# Interface mutations in an antibody Fv against bacterial glutaredoxin

The starting design is an antibody Fv modelled against a bacterial glutaredoxin, with all six CDR loops touching the target.

Target: MDLDVKMLGPGCRKCIEITNSIRQVIEENKIKAQIEQISSIDEIAEFGVLSTPAIVIGGDVKCVGRVPDRSEILSWLKKR

Starting design: VH: EVTLKESGPALVKPTQTLTLTCTFSGFSMTDTSMAVGWIRQPPGKALEWLANIFGNDDEAYNPSLKNRLTISKDTSKNQVVLTMTNMDPVDTATYYCARLGIRDNNVWGQGTMVTVSS VL: DIQMTQSPSSLSASVGDRVTITCLASEDIYGLLAWYQQKPGKAPKLLIYAASRLDSGVPSRFSGSGSGTDYTLTISSLQPEDFATYYCQQALDNTLTFGGGTKVEIK

Structure prediction before any mutation:
């Protein structure tokens, strides 16, 4: 059962950077998780956030408008 | 019903530290998706965003002012506090706190006027 | 920092006129732009988010459009209650930069 990781963002530079960081943390730590990219403005708006990028894991918004460091990402993926 | 209200001194002397408190009701900072922020507006001038704090304790600051600003929260009291050091007459403005979201989640306080003068 | 340049800084118009306000971002903001209305003595009110989505309760005479760096707020038929200052705000990241504002005066 894979953890659902949603990346909300329109494909900007920060969005790409975050997605790559999450993927790398997943791979390096052998975490069972799937990344879903949500790039539609309408879909992003339905999550209620004003700004991007936003990361949603297990239904919880983990950060908005910044690029998290790798230790934060790991803590979100290992702790629910 | 969501409400926010700013409180703090109306008059501050140059070089002093301004402390503003936002007291809110109708929502909780335990919601990790929501931010409370501070925006100021000098008389007759444009809005300027200052800082945000999120339910997950993330903070964001206006880069041009970040060395002067500290934002914090007390979730149990439904309060967010802004501290701004080394006040100057150019910092005279109305200061707003706001729940920064979309739709029903974008709610502003009435604002509080802060004058910086000798 | 993303900078927002808003024009005009002020305009005068009659009831019934079509009013257009523009906002230019210093870089692509991917449609992540909000418009606010502020009446004298009052806090700003969100009108439009995501460039073109009307906020709850906003009259349909307001519309937003644009992409990339260029964005427009249009009031299709200006009403007396639309006398206000309008601000754009980028929402691409959490630095939330505002435009300089456009004051709309009724003739």
């Amino acid at each position: 059962m894979d953890l659902d990781v949603k990346m909300l963002g329109p494909g900007c530079r920060k969005c790409i950077e975050i997605t790559n960081s999450i993927r790398q943390v997943i791979e390096e730590n052998k975490i069972k998780a799937q990344i879903e990219q949500i790039s539609s403005i309408d879909e992003i708006a339905e999550f209620g956030v004003l700004s991007t990028p936003a990361i949603v894991i297990g239904g919880d918004v983990k950060c908005v408008g910044r690029v998290p460091d790798r230790s934060e990402i790991l803590s979100w993926l290992k702790k629910r | 019903e969501v409400t926010l209200k700013e409180s703090g001194p109306a008059l501050v002397k140059p070089t002093q530290t301004l402390t503003l408190t936002c007291t809110f009701s109708g929502f909780s900072m335990t919601d990790t998706s929501m931010a409370v922020g501070w925006i100021r507006q000098p008389p007759g001038k444009a809005l300027e965003w200052l800082a945000n704090i999120f339910g997950n304790d993330d903070e964001a600051y206006n880069p041009s002012l970040k060395n002067r600003l500290t934002i914090s929260k007390d979730t149990s009291k439904n309060q967010v506090v802004l501290t701004m050091t080394n006040m100057d007459p150019v910092d005279t403005a109305t200061y707003y706190c706001a729940r920064l979201g979309i739709r029903d989640n974008n709610v502003w306080g009435q604002g509080t006027m802060v004058t910086v003068s000798s | 920092d993303i900078q927002m340049t808003q024009s005009p800084s002020s305009l005068s118009a009659s009831v019934g006129d079509r009013v257009t306000i523009t906002c230019l971002a210093s870089e692509d903001i991917y449609g992540l732009l909000a418009w606010y209305q502020q009446k004298p003595g009052k806090a700003p009110k969100l009108l439009i988010y995501a460039a073109s989505r009307l906020d709850s309760g906003v009259p349909s005479r307001f519309s937003g459009s644009g992409s990339g760096t260029d964005y427009t707020l249009t009031i299709s038929s200006l009403q007396p209650e639309d006398f206000a200052t309008y601000y754009c705000q980028q929402a691409l990241d959490n630095t939330l930069t505002f435009g300089g504002g456009t004051k709309v005066e009724i003739k």

Numbering is sequential along each chain. HC and LC mark the antibody's heavy and light chains, and unmarked residues belong to the target. Structures and outcomes are computed rather than measured, so every effect on binding is a prediction.

At the centre, HC Leu100 and LC Leu96 meet Leu50, while LC Leu92 hydrogen-bonds with Thr52. The first two heavy-chain loops lie along the strand from Val61 to Val64, and salt bridges reach Lys14, Asp42, Glu46 and Arg66. Each design is compared with the template, the best design up to that point.

## Design 1: HC p.Arg103Tyr + LC p.Tyr30Glu

HC Arg103 forms a salt bridge with Glu46, and LC Tyr30 rests against Pro10 and Cys12. Replacing both is expected to hurt. The model cannot place this design reliably, though losing a charge pair and an aromatic surface is a plausible cause.

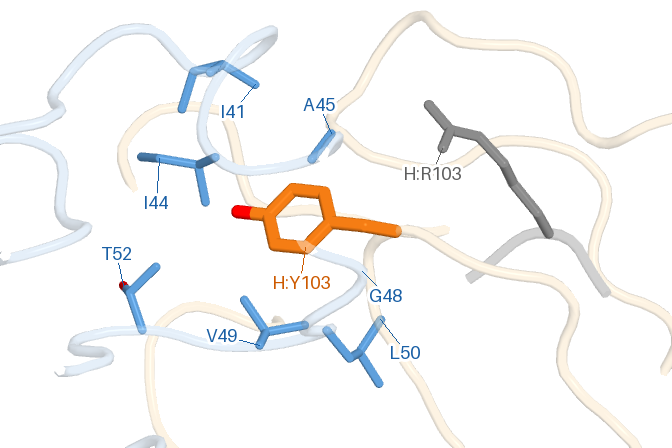
HC p.Arg103Tyr is overlaid on the template's pose near Ile44 and Ala45, with the old side chain gray, the new one orange and target residues blue. The close-ups each come from a single predicted structure, whose polar contacts are dashed; the text follows the consensus of the predictions, so the two can differ.

## Design 2: HC p.Thr32Tyr + LC p.Tyr30Leu

HC Thr32 hydrogen-bonds to the Val61 backbone, while LC Tyr30 covers Pro10 and Cys12. Predicted affinity falls. LC Leu30 keeps both contacts, but HC Tyr32 leans on Val61 without the hydrogen bond. That loss may contribute, although the mutations are not separated here.

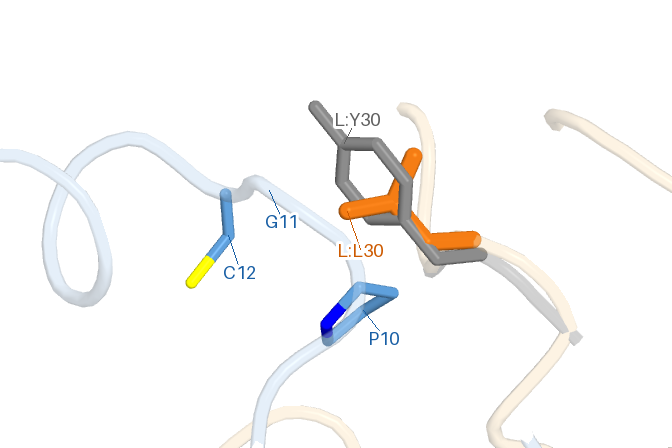
LC p.Tyr30Leu is shown beside Pro10, Gly11 and Cys12.

## Design 3: LC p.Tyr30Trp

This mutation enlarges the ring lying on Pro10 and Cys12. It is predicted to be harmless but no improvement, so the template stays. LC Trp30 also reaches Gly11, and LC Ala91 meets Ser51, but the extra contact apparently adds little.

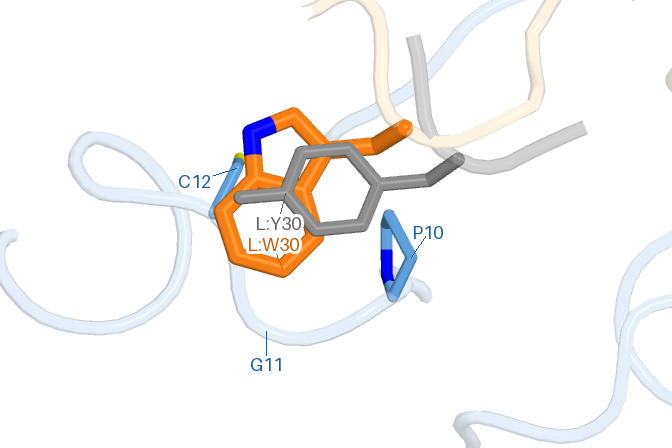
LC p.Tyr30Trp appears with Pro10, Gly11 and Cys12.

## Design 4: LC p.Leu92Gly + LC p.Asp93Thr

LC Leu92 touches Cys12 and bonds to Thr52 through its backbone, and LC Asp93 pairs with Lys14. Predicted affinity is about unchanged, and the template is kept. Those interactions fade, while the backbones of LC Thr93 and LC Ala91 gain hydrogen bonds to Ser51, which may compensate.

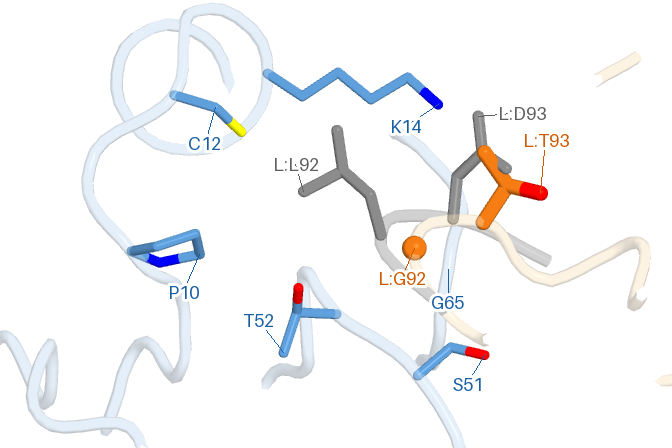
LC p.Leu92Gly + LC p.Asp93Thr is shown among Cys12, Lys14, Ser51 and Thr52.

## Design 5: LC p.Asn94Gln

LC Asn94 sits against Gly65. The calculation is indifferent to lengthening it, and the mutation is not retained. LC Gln94 makes the same contact, suggesting that either amide fits.

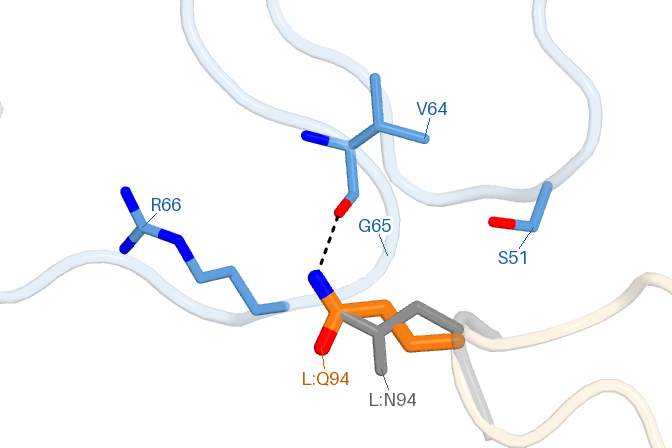
LC p.Asn94Gln is drawn with Ser51, Gly65 and Arg66.

## Design 6: HC p.Gly101Arg + LC p.Asp93His

HC Gly101 only grazes Gly48 and Leu50, and LC Asp93 holds the salt bridge to Lys14. The pair is strongly favored by the calculation, and this design becomes the template.

HC Arg101 now lies against Gly48 and LC His93 against Lys14. HC Ile102 trades its Ala45 contact for a backbone hydrogen bond with Val49, while HC Ala35 and HC Phe54 close around Leu50. A snugger fit probably outweighs the lost salt bridge, but neither mutation can be credited alone.

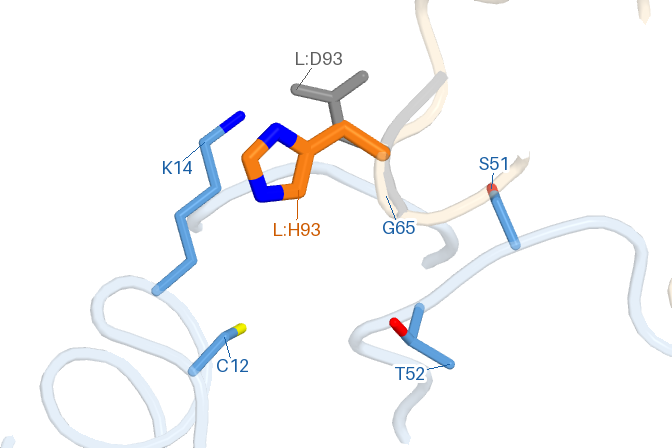
LC p.Asp93His appears beside Cys12, Lys14 and Ser51.

## Design 7: HC p.Arg101Leu + LC p.His93Thr

HC Arg101 contacts Gly48, and LC His93 contacts Lys14. With both replaced, the design is less likely to bind, by the model. Each new side chain scarcely reaches the target, and HC Leu100 leaves Leu50. The shorter residues seem to fill the interface less well.

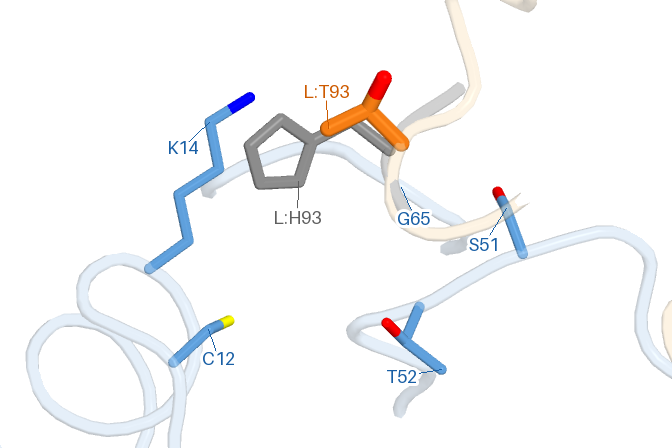
LC p.His93Thr is shown with Lys14, Ser51 and Thr52.

## Design 8: HC p.Thr32Tyr + LC p.Ala91His

HC Thr32 touches Val61 and bonds to its backbone, whereas LC Ala91 merely brushes Leu50, Ser51 and Thr52. Predicted affinity rises, and both mutations enter the template.

LC His91 presses on Leu50 and hydrogen-bonds to its backbone, while its own backbone bonds to Ser51. LC His93 gains contacts with Cys12 and Ser51. HC Tyr32 again lacks the Val61 bond, so the likelier source of the gain is the new imidazole, which can both pack and hydrogen-bond.

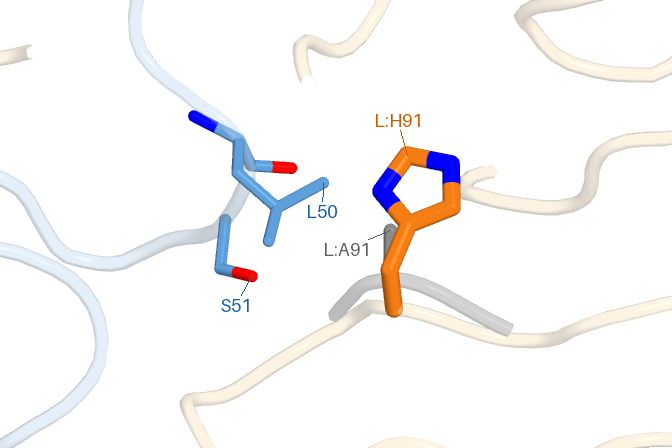
LC p.Ala91His is drawn next to Leu50 and Ser51.

## Design 9: HC p.Leu100Phe + LC p.Leu92Trp

HC Leu100 rests on Leu50, and the LC Leu92 backbone bonds with Thr52. Aromatic replacements are predicted to be very harmful. No reliable placement emerges, so crowding at the centre of the interface is only a possible explanation.

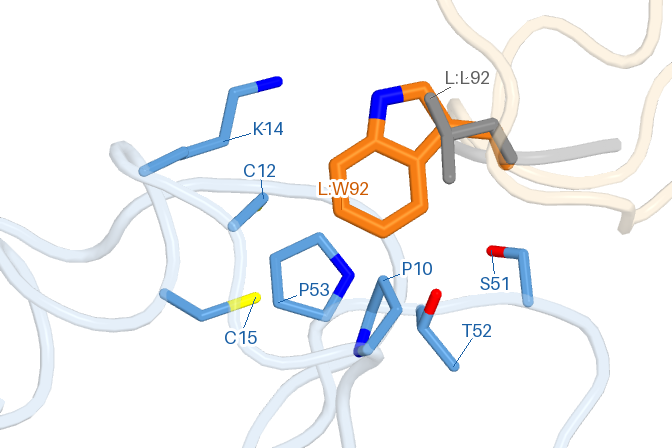
LC p.Leu92Trp appears with Pro10, Cys12 and Thr52.

## Design 10: LC p.His91Ser + LC p.His93Thr

Together these histidines hydrogen-bond along Leu50, Ser51 and Thr52 and lie against Leu50, Cys12 and Lys14. Without them, predicted affinity falls sharply. Both replacements make only marginal contact, and LC Asn94 loses its backbone bond with Gly65. Small hydroxyl side chains appear too short to stand in for the rings.

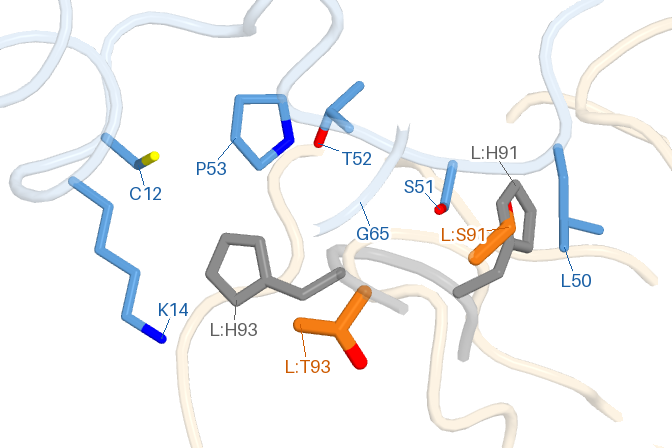
LC p.His91Ser + LC p.His93Thr is shown with Lys14, Leu50, Ser51 and Thr52.

## Design 11: HC p.Asn52Lys + LC p.His93Asn

HC Asn52 hardly reaches Leu50, while LC His93 engages Cys12, Lys14, Ser51 and Thr52. This combination is heavily disfavored by the calculation. Neither new residue makes much contact, LC His91 loses its hold on Leu50, and HC Asn56 loses its bond to Lys62. Asparagine may lack the necessary packing surface, and lysine may disturb its neighbours.

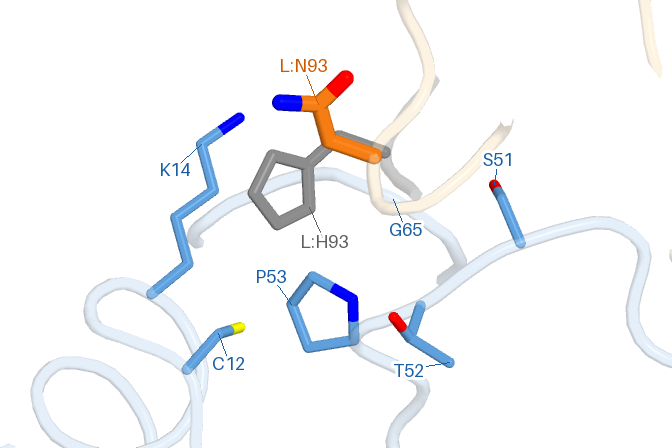
LC p.His93Asn is drawn among Cys12, Lys14, Ser51 and Thr52.

## Design 12: HC p.Arg101Trp + LC p.Asn94Thr

HC Arg101 lies on Gly48, and LC Asn94 shares a backbone hydrogen bond with Gly65. The mutations are expected to hurt badly. HC Trp101 still meets Gly48, and LC Thr94 bonds to Ser51 and Gly65. However, the Glu46 salt bridge breaks, and HC Leu100 and LC His91 no longer pack against Leu50, so the cost may be indirect.

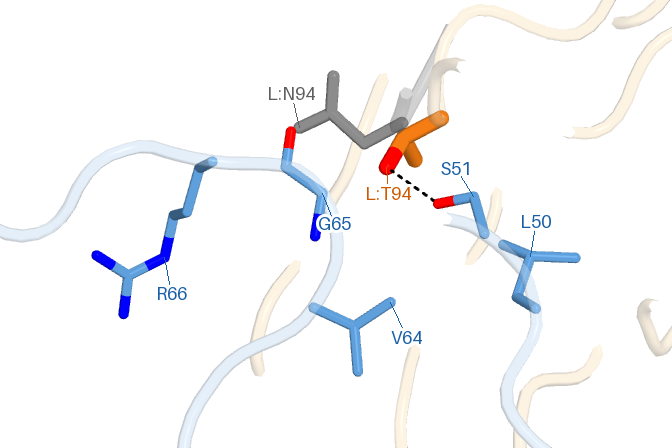
LC p.Asn94Thr appears near Ser51 and Gly65.

## Design 13: HC p.Asp58Trp + HC p.Arg101Ile

HC Asp58 forms a salt bridge with Arg66, and HC Arg101 touches Gly48. By the model, this design is far less likely to bind. Both new residues contact the same partners, but tryptophan cannot pair with a positive charge. That loss, along with HC Ala35 and LC His91 no longer packing against Leu50, may explain the drop.

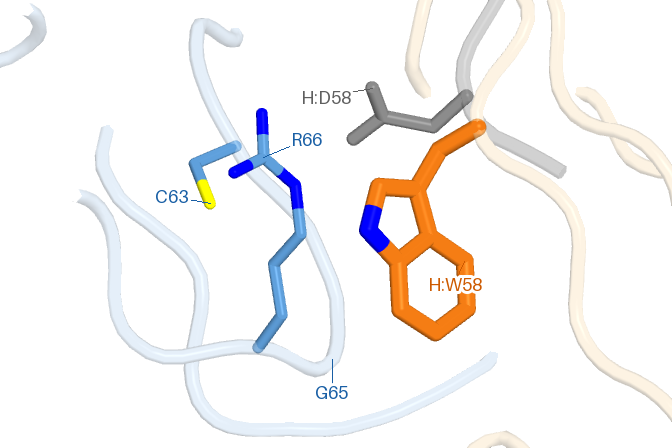
HC p.Asp58Trp is shown with Cys63, Gly65 and Arg66.

## Design 14: HC p.Tyr32Thr

HC Tyr32, which leans on Val61, returns to the starting residue. The mutation is predicted to be helpful and joins the template. HC Thr32 regains the Val61 backbone bond and touches Asp60, while HC Asn56 and HC Asp58 add bonds to the backbones of Val61 and Val64. The smaller side chain probably lets the heavy chain settle along this strand. The design now differs from design 6 only by LC His91, which ties the gain in design 8 to that residue.

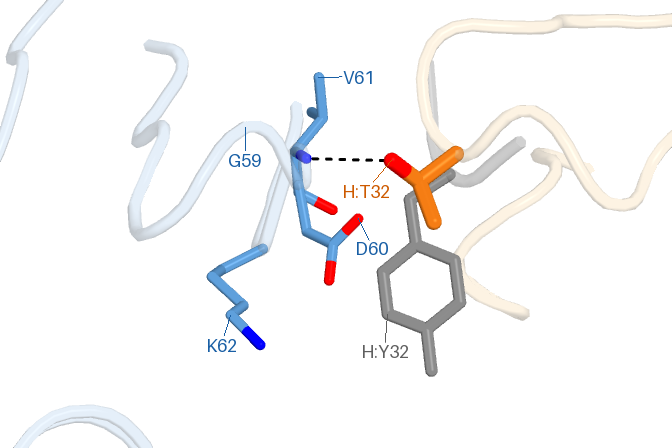
HC p.Tyr32Thr is drawn beside Asp60, Val61 and Lys62.

## Design 15: LC p.Asn94His

LC Asn94 rests against Gly65, and their backbones are hydrogen-bonded. Histidine here is disfavored by the calculation. LC His94 bonds to Ser51 and Gly65, but the backbone-to-backbone link disappears, as do the contacts of HC Leu100 with Leu50 and LC Leu32 with Thr52. The ring may shift the loop out of position.

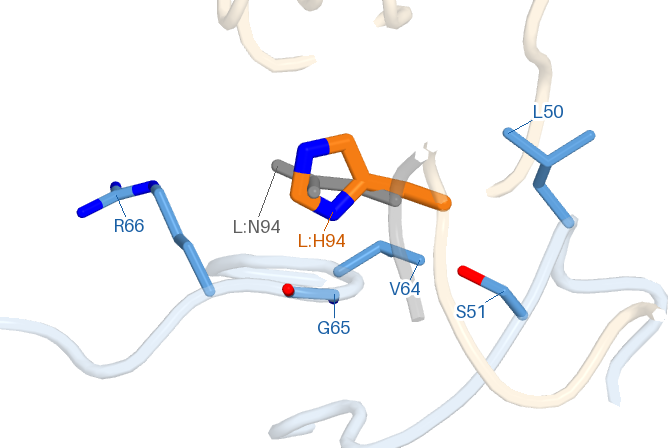
LC p.Asn94His appears with Leu50, Ser51 and Gly65.

## The final design

Design 14 is the best overall, carrying HC p.Gly101Arg + LC p.Ala91His + LC p.Asp93His. Its predicted affinity is far above that of the start, and its interface is modelled with confidence.

Final design: VH: EVTLKESGPALVKPTQTLTLTCTFSGFSMTDTSMAVGWIRQPPGKALEWLANIFGNDDEAYNPSLKNRLTISKDTSKNQVVLTMTNMDPVDTATYYCARLRIRDNNVWGQGTMVTVSS VL: DIQMTQSPSSLSASVGDRVTITCLASEDIYGLLAWYQQKPGKAPKLLIYAASRLDSGVPSRFSGSGSGTDYTLTISSLQPEDFATYYCQQHLHNTLTFGGGTKVEIK

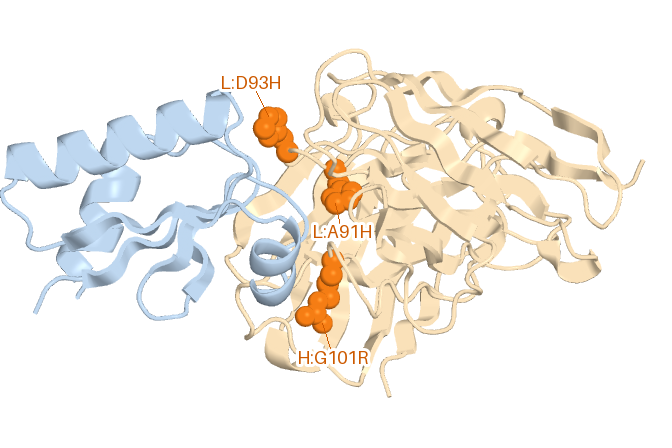
The final complex is shown with the target pale blue, the binder pale orange and side chains that differ from the start as orange spheres.

## What this target wants from a binder

The predictions favor close packing around Leu50 and hydrogen bonds along the loop from Val49 to Thr52. Histidines at LC 91 and LC 93 supply both, supported by aliphatic HC Leu100, HC Ile102 and LC Leu96. Arginine is favored at HC 101, although it makes no clear contact in the final model and, like LC His93, is never changed alone.

Along the strand, the model prefers a small hydrogen-bonding threonine at HC 32. The best design also keeps charged partners for Arg66, Glu46 and Asp42 in HC Asp58, HC Arg103 and LC Arg53. In the starting design, LC 30 accepts tyrosine or tryptophan, and LC 94 accepts either amide.

The calculation disfavors tyrosine at HC 32 and histidine at LC 94. Paired mutations also argue against shrinking the two histidines, removing the charge at HC 58 or HC 103, and placing bulky aromatics at both HC 100 and LC 92.